Biochemist: The target is a DUF3077 domain-containing protein from Pseudomonas, possibly just one domain of it: MSIRPLERIADDAVEAVSYGREQTQWLAALAAAIKLDLRHGKGVHAEALAGLSHYLSYDCANYLDCEVERLRKELDAAGGAQ

The starting antibody Fv is: VH: QVQLQQSGAELVKPGASVKLSCKASGYTLIYRRFYWVKQRPGQGLEWIGEISLSSGYENFNEKFKSKATLTVDKSSSTAYMQLSSLTSEDSAVYYCTRAMPMAYWGQGTLVTVSA VL: DIQMTQSPASLSVSVGETVTITCRASENVHYYLAWYQQKQGKSPQLLVYAASFLADGVPSRFSGSGSGTQYSLKINSLQSEDFGSYYCQHHYRGSATFGGGTKLEIK

Modelled complex:
């Protein structure tokens, strides 16, 4: 609708980066769980944990891709880039 | 282990407004967006729009931009959709969902618009 | 604005048959394509994402394929629990449009 102030666009960009940081922490935890399962659990859960990791990564990448596209458009409208 | 609990059925009069809620629990904190879907009786699924839990940014299907208002309460992990100026065309089941593609669906809220 | 054309709209088949449902997008959706199953009176459930990846717990008789503007869902050796409605959906670049649906009925 209206062109948003640069401060709000910047806040959204920080939130997207913060989200990426959080998701990376979750993925690191899943990778650690897979390693522990292979070491202690004979890999009983490894395939399911890898499947969850794949889906979570796909969702995160899609969200961030949408945010990058949206924020680029908002910056162009605010006259920041051509 | 992700659960989306939607508010109960609504019976409302034409011209009124209704506000639906969707509370997320379980691993839902790792998914940023709530999505809303409409399904009229015997008909297909329509995407209404989405809202980011963290930023509050909304993205709408143009068809619903003047009909629906989306909000979130970050502290309770709850999304809300308000439907305004209700008509018989708004009688439907409304689903909230999370993740894209939509892996987590609420049970749906039936809205009936009747004189 | 990307439109999704899903076919057929309905299909009457017997248990044990193989079914193919198709979706055509008006533009390339770059594998951002999902399939959902909805049984009567229930919420939809995700079957396939990223065009060809099965969601957790989905039987291997389901498969997705396609690229660009054309995608398919195939159900081999239909079971009685597979009857219901099926929807494709793209989620390319900030929009999320469903196909019109396919009602799969027992013959």

Where does it sit?

Structural biologist: On a helical surface that includes target Tyr19 to Trp26 and His54 to Arg70, rich in aromatic and acidic side chains. Binder residues carry a VH or VL label, and numbering is sequential along each chain. All structures and binding effects here are computed, not measured. Each design is compared with the best so far, the parent sequence.

Biochemist: What does VH p.Tyr31Met do in CDR-H1?

Structural biologist: Predicted affinity is about unchanged, so the parent sequence stays. Tyrosine lies against target Tyr55, Leu56 and Asp59, whereas methionine makes no lasting contact. The contacts don't explain why that loss costs so little.

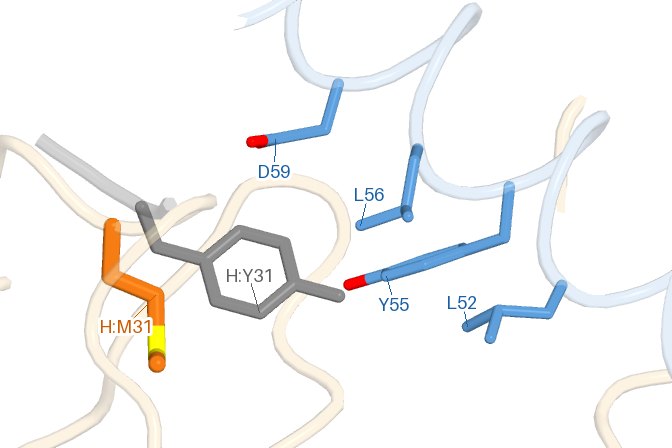
VH p.Tyr31Met near target Leu52, Tyr55, Leu56 and Asp59, with the old side chain gray, the new one orange and target residues blue. These views use one predicted model apiece and draw its polar contacts as dashes; the text goes by what most predictions agree on, which may be fewer bonds.

Biochemist: And VL p.Phe53Val, in CDR-L2?

Structural biologist: The calculation has no real preference, and phenylalanine stays. Both side chains rest against target His54, which suggests a smaller nonpolar group is enough there.

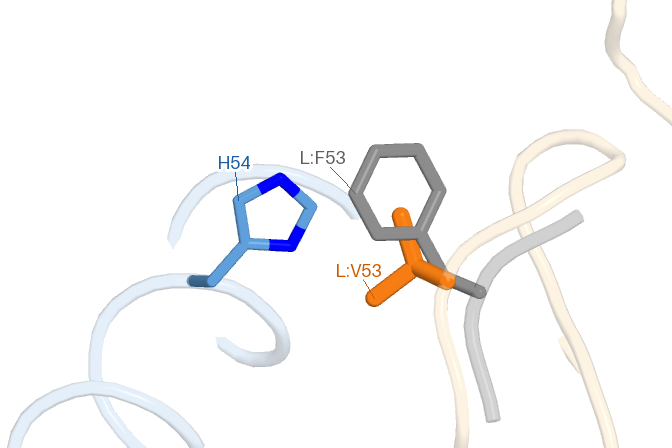
VL p.Phe53Val beside target His54.

Biochemist: How does VH p.Ala103Gly fare in CDR-H3?

Structural biologist: It comes out ahead in the prediction and becomes the parent sequence. Alanine leans on target Tyr55, while glycine hydrogen-bonds to it through the backbone. VH Tyr104 now meets that ring too, and VH Ser54 touches target Glu15 and hydrogen-bonds to target Tyr63. Losing the methyl probably lets the loop settle around Tyr55.

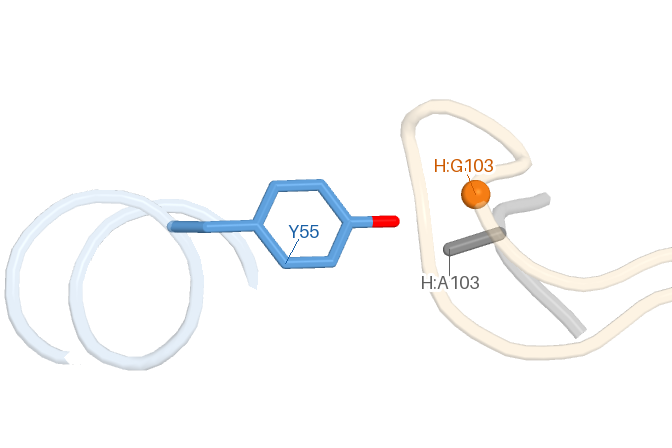
VH p.Ala103Gly beside target Tyr55.

Biochemist: What about its neighbor, with VH p.Tyr104Lys?

Structural biologist: That design is strongly disfavored by the calculation. Tyrosine sits against target Tyr55, but with lysine no reliable complex is predicted. A flexible, charged chain is presumably a poor substitute for a ring there.

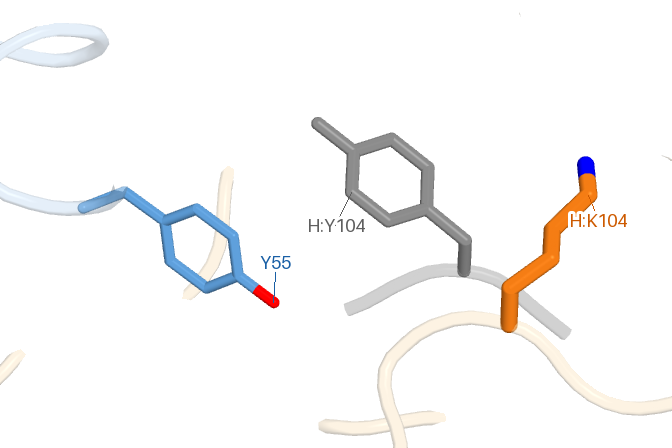
VH p.Tyr104Lys with target Tyr55.

Biochemist: In CDR-H2, what comes of VH p.Ser54Tyr?

Structural biologist: It is about level by the score and isn't kept. Tyrosine retains serine's contact with target Glu15 but gives up the hydrogen bond to target Tyr63, while VH Tyr27 picks up target Leu52. The gain and loss may cancel.

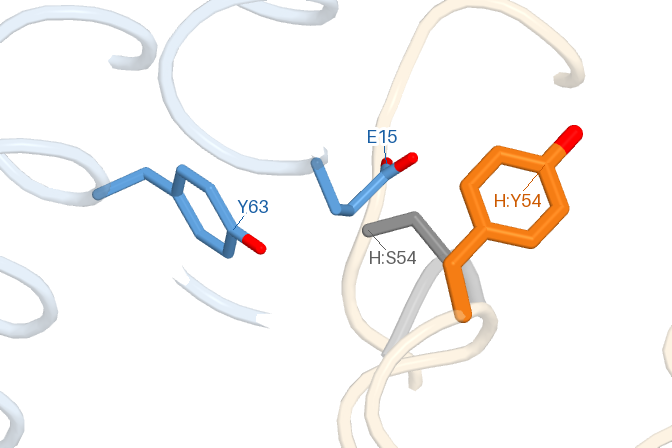
VH p.Ser54Tyr near target Glu15 and Tyr63.

Biochemist: Back in CDR-H3, how about VH p.Pro101Phe?

Structural biologist: Predicted affinity is far lower. Proline nestles against target Tyr55 and Tyr58, with a backbone hydrogen bond to Tyr55. Phenylalanine yields no dependable pose, perhaps because its ring is too large for that space.

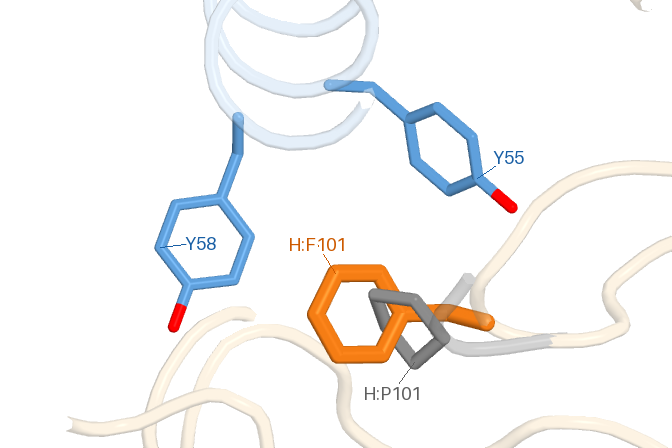
VH p.Pro101Phe with target Tyr55 and Tyr58.

Biochemist: What happens with VH p.Gly103Asp?

Structural biologist: It comes out far behind in the prediction. Glycine's backbone bond to target Tyr55 gives way to a complex that can't be placed with confidence. Since even alanine trails glycine, space is probably tight, and aspartate adds charge as well as bulk.

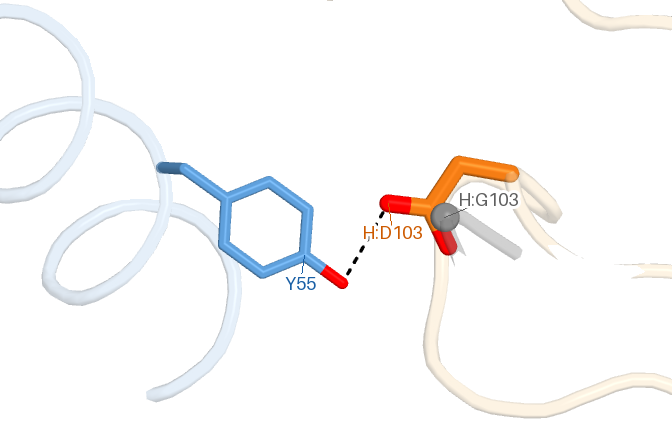
VH p.Gly103Asp with target Tyr55.

Biochemist: And VH p.Pro101Ala?

Structural biologist: This swap is favored by the calculation and joins the parent sequence. Alanine only grazes target Tyr55 and Tyr58, where proline fits closely. VL Tyr32 gains contact with target Asn62, while VH Ser52 and Ser54 lose hydrogen bonds to target Tyr63. The contacts alone don't explain the gain, though alongside phenylalanine it suggests this position prefers something small.

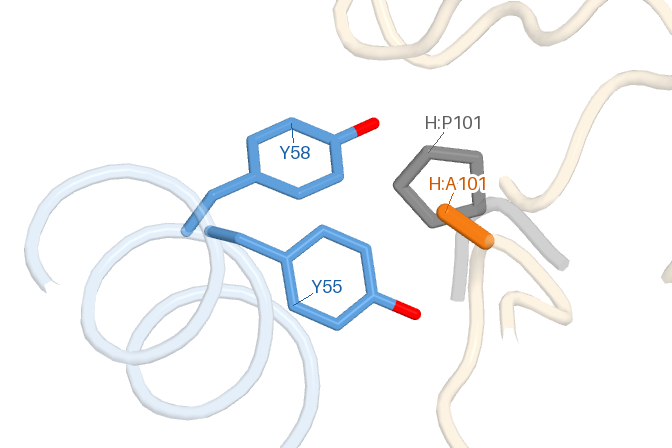
VH p.Pro101Ala near target Tyr55 and Tyr58.

Biochemist: What does VL p.Ala55Glu do in CDR-L2?

Structural biologist: The design is far inferior by the score. Alanine has no stable contact with the target, yet glutamate leaves no credible pose. Contacts can't account for that; possibly a larger, charged group disturbs the packing near target Tyr55.

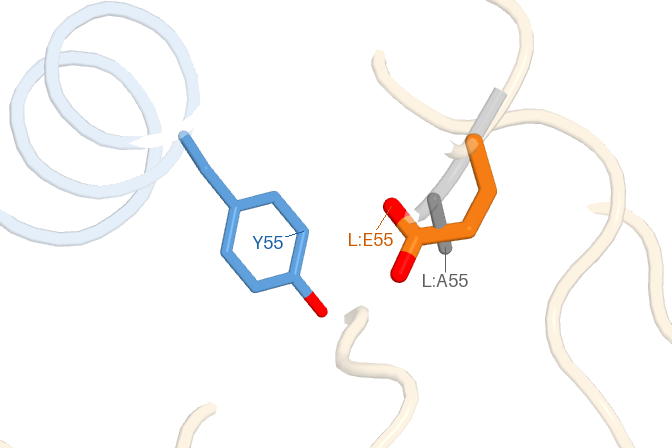
VL p.Ala55Glu with target Tyr55.

Biochemist: How does VL p.His91Ser do in CDR-L3?

Structural biologist: Predicted affinity is lower. Histidine both contacts and hydrogen-bonds to target Tyr58, whereas serine bonds to target Asn62 instead. VH Tyr31 and Ala99 lose target Tyr55, VH Arg32 loses target Tyr63, and VH Arg33 ends up near the like charge of target Arg70. The new bonds apparently don't make up for all that.

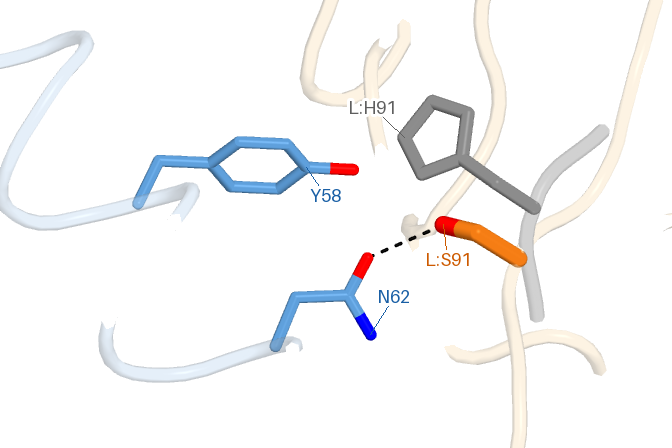
VL p.His91Ser near target Tyr58 and Asn62.

Biochemist: What about VH p.Met100Ala, in CDR-H3?

Structural biologist: It is superior by the score, so it is carried forward. Alanine keeps the backbone hydrogen bond to target Asp59 and the contact with target Asn62, giving up target Cys66. VH Arg33 gains a salt bridge to Asp59 and a hydrogen bond to Asn62, so trimming methionine may make room for it. VH Ser52 regains its bond to target Tyr63, although VH Arg32 loses a salt bridge to target Glu15.

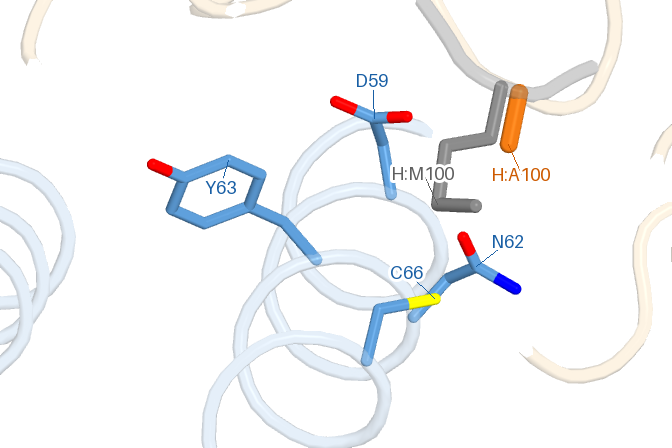
VH p.Met100Ala near target Asp59, Asn62, Tyr63 and Cys66.

Biochemist: Then what of VH p.Arg33Pro, in CDR-H1?

Structural biologist: The calculation disfavors it heavily. Proline still touches target Tyr63 but cannot make arginine's bonds to target Asp59 and Asn62. VH Arg32 takes over the Asp59 salt bridge and VH Tyr31 reaches target Tyr19, while VH Ile30 loses target Gln23, Trp26 and Leu56. Both the missing charge and a reshaped loop could contribute.

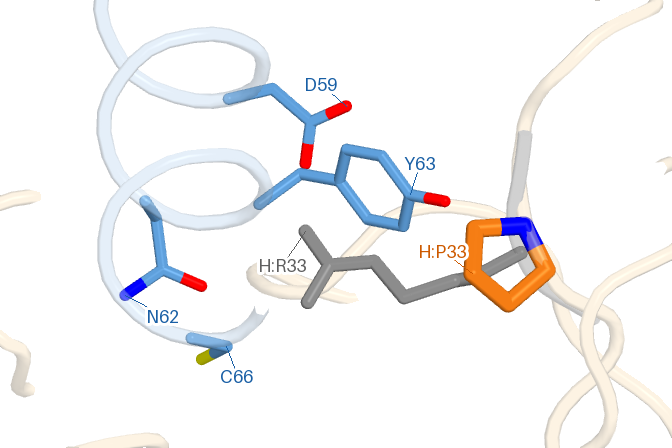
VH p.Arg33Pro near target Asp59, Asn62, Tyr63 and Cys66.

Biochemist: In the same loop, how does VH p.Tyr31Phe fare?

Structural biologist: It falls far behind in the prediction. Phenylalanine holds none of tyrosine's contacts with target Tyr55, Leu56 and Asp59, and VH Ile30 again loses target Gln23, Trp26 and Leu56. Meanwhile VH Arg32 pairs with target Glu15, and VH Arg98 bonds to Tyr55 and Asp59. Methionine also lacks the hydroxyl and is tolerated in the starting sequence, so I would suspect the rearrangement more than the missing hydroxyl alone.

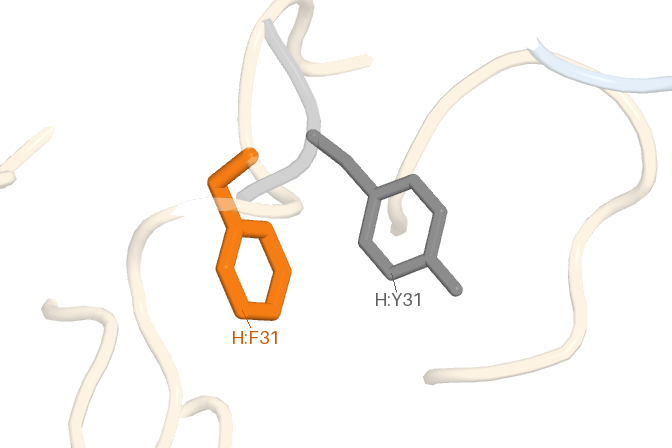
VH p.Tyr31Phe, with the old binder laid onto the new pose and no target residue close enough to draw.

Biochemist: What does the framework swap VL p.Tyr49Trp do?

Structural biologist: It is inferior by the score. Tryptophan still lies against target His54, Tyr55 and Tyr58, but lacks tyrosine's hydrogen bonds to His54 and the Tyr55 backbone. A ring seems to supply the packing, with the hydroxyl adding a polar anchor.

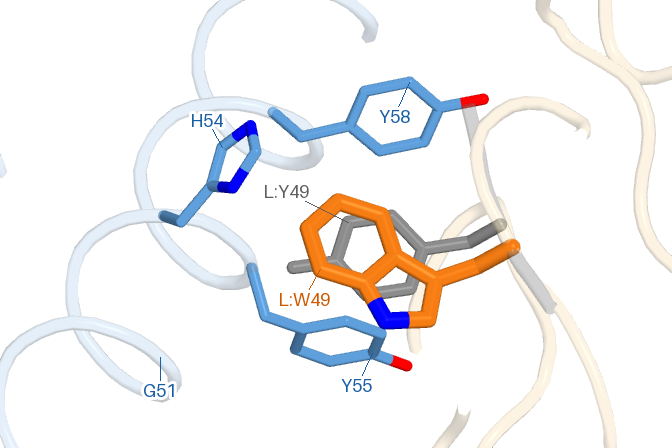
VL p.Tyr49Trp near target Gly51, His54, Tyr55 and Tyr58.

Biochemist: And VH p.Arg98Ser, at the base of CDR-H3?

Structural biologist: Predicted affinity goes down. Either residue merely brushes target Tyr55, but VH Ile30 loses its contact with target Trp26. The effect looks indirect, with arginine perhaps supporting the neighboring loops.

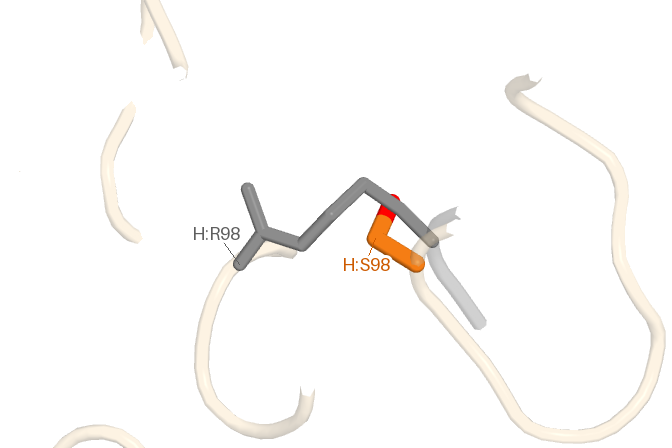
VH p.Arg98Ser, with no target residue close enough to draw.

Biochemist: How about VH p.Ala100Pro?

Structural biologist: It is strongly disfavored by the calculation. Proline touches target Tyr55 and Asp59, but its backbone bond goes to Tyr55 instead of Asp59. VH Ile30 loses target Leu56, and VH Tyr31 and Ala99 lose Tyr55. Proline has no backbone NH, which plausibly removes the Asp59 bond that methionine and alanine both make.

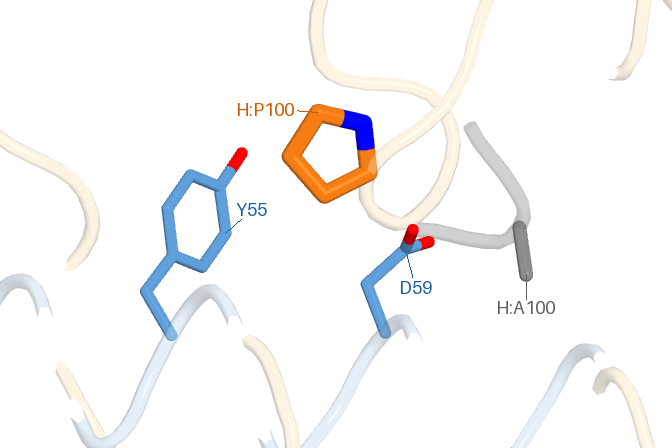
VH p.Ala100Pro near target Tyr55 and Asp59, with the old binder laid onto the new pose.

Biochemist: What comes of VH p.Ser55Thr in CDR-H2?

Structural biologist: It is roughly even in the prediction, and serine stays. Serine skims target Asp12, Tyr63 and Arg70, while threonine settles against target Asp12 and Glu15. VH Arg32 and Ser54 also gain bonds to Glu15, but these additions bring no clear computed benefit.

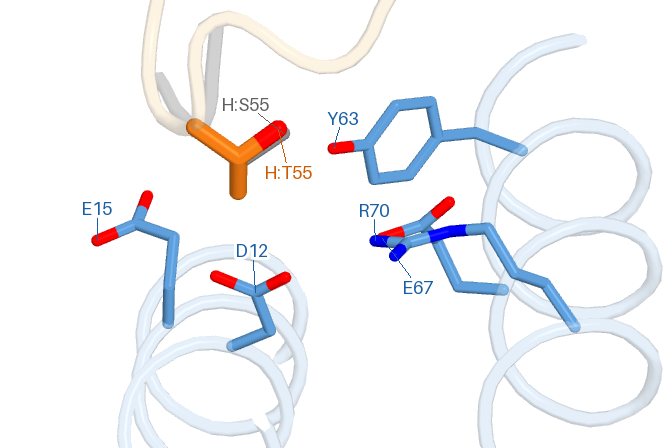
VH p.Ser55Thr near target Asp12, Glu15, Tyr63, Glu67 and Arg70.

Biochemist: And VL p.Tyr49Lys?

Structural biologist: Predicted affinity drops sharply, and no trustworthy pose emerges. Tyrosine's packing and hydrogen bonds around target His54, Tyr55 and Tyr58 have no evident replacement. Tryptophan's milder penalty suggests that an aromatic ring matters here.

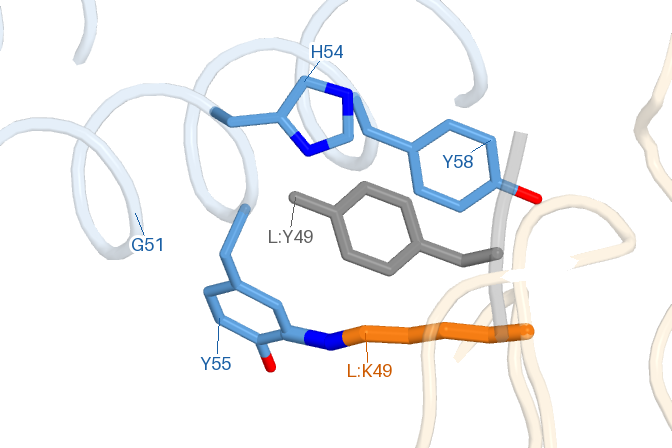
VL p.Tyr49Lys with target Gly51, His54, Tyr55 and Tyr58.

Biochemist: Which design is best overall?

Structural biologist: The one carrying VH p.Met100Ala, p.Pro101Ala and p.Ala103Gly, each of which shrinks a CDR-H3 side chain. It comes out far ahead of the start in the prediction, though the modelled interface is only moderately confident.

Its sequence is: VH: QVQLQQSGAELVKPGASVKLSCKASGYTLIYRRFYWVKQRPGQGLEWIGEISLSSGYENFNEKFKSKATLTVDKSSSTAYMQLSSLTSEDSAVYYCTRAAAMGYWGQGTLVTVSA VL: DIQMTQSPASLSVSVGETVTITCRASENVHYYLAWYQQKQGKSPQLLVYAASFLADGVPSRFSGSGSGTQYSLKINSLQSEDFGSYYCQHHYRGSATFGGGTKLEIK

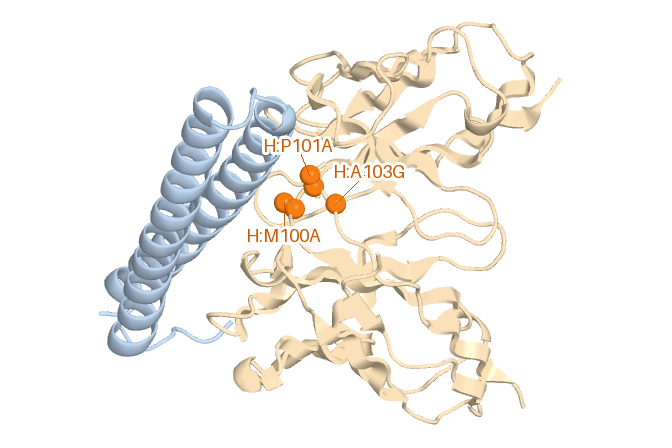
The whole final complex, with the target pale blue, the binder pale orange and side chains that differ from the start as orange spheres.

Biochemist: So what does this target want from a binder?

Structural biologist: The predictions favor a compact CDR-H3 that meets the helix with its backbone: VH Ala100 bonds to target Asp59, and VH Ala101 and Gly103 to target Tyr55. Around it they favor rings against target His54, Tyr55 and Tyr58, supplied by VH Tyr104, VL Tyr49 and VL His91, the latter two also donating or accepting hydrogen bonds.

They favor arginine at VH 33, pairing with target Asp59, and keeping VH Tyr31, VH Arg98 and the small VL Ala55. Several disfavored designs pull VH Ile30 away from target Trp26 or Leu56, so that nonpolar patch looks worth preserving. Salt bridges from VH Arg32 to target Glu22 and from VL Arg93 to target Asp65 and Glu69 also appear, though no swap tests them. VL 53, VH 54 and VH 55 tolerate the swaps tried without gaining from them.

The calculation argues against bulk at VH 101 or 103, proline at VH 33 or 100, and charged residues around target Tyr55, whether lysine at VH 104 or VL 49, aspartate at VH 103 or glutamate at VL 55.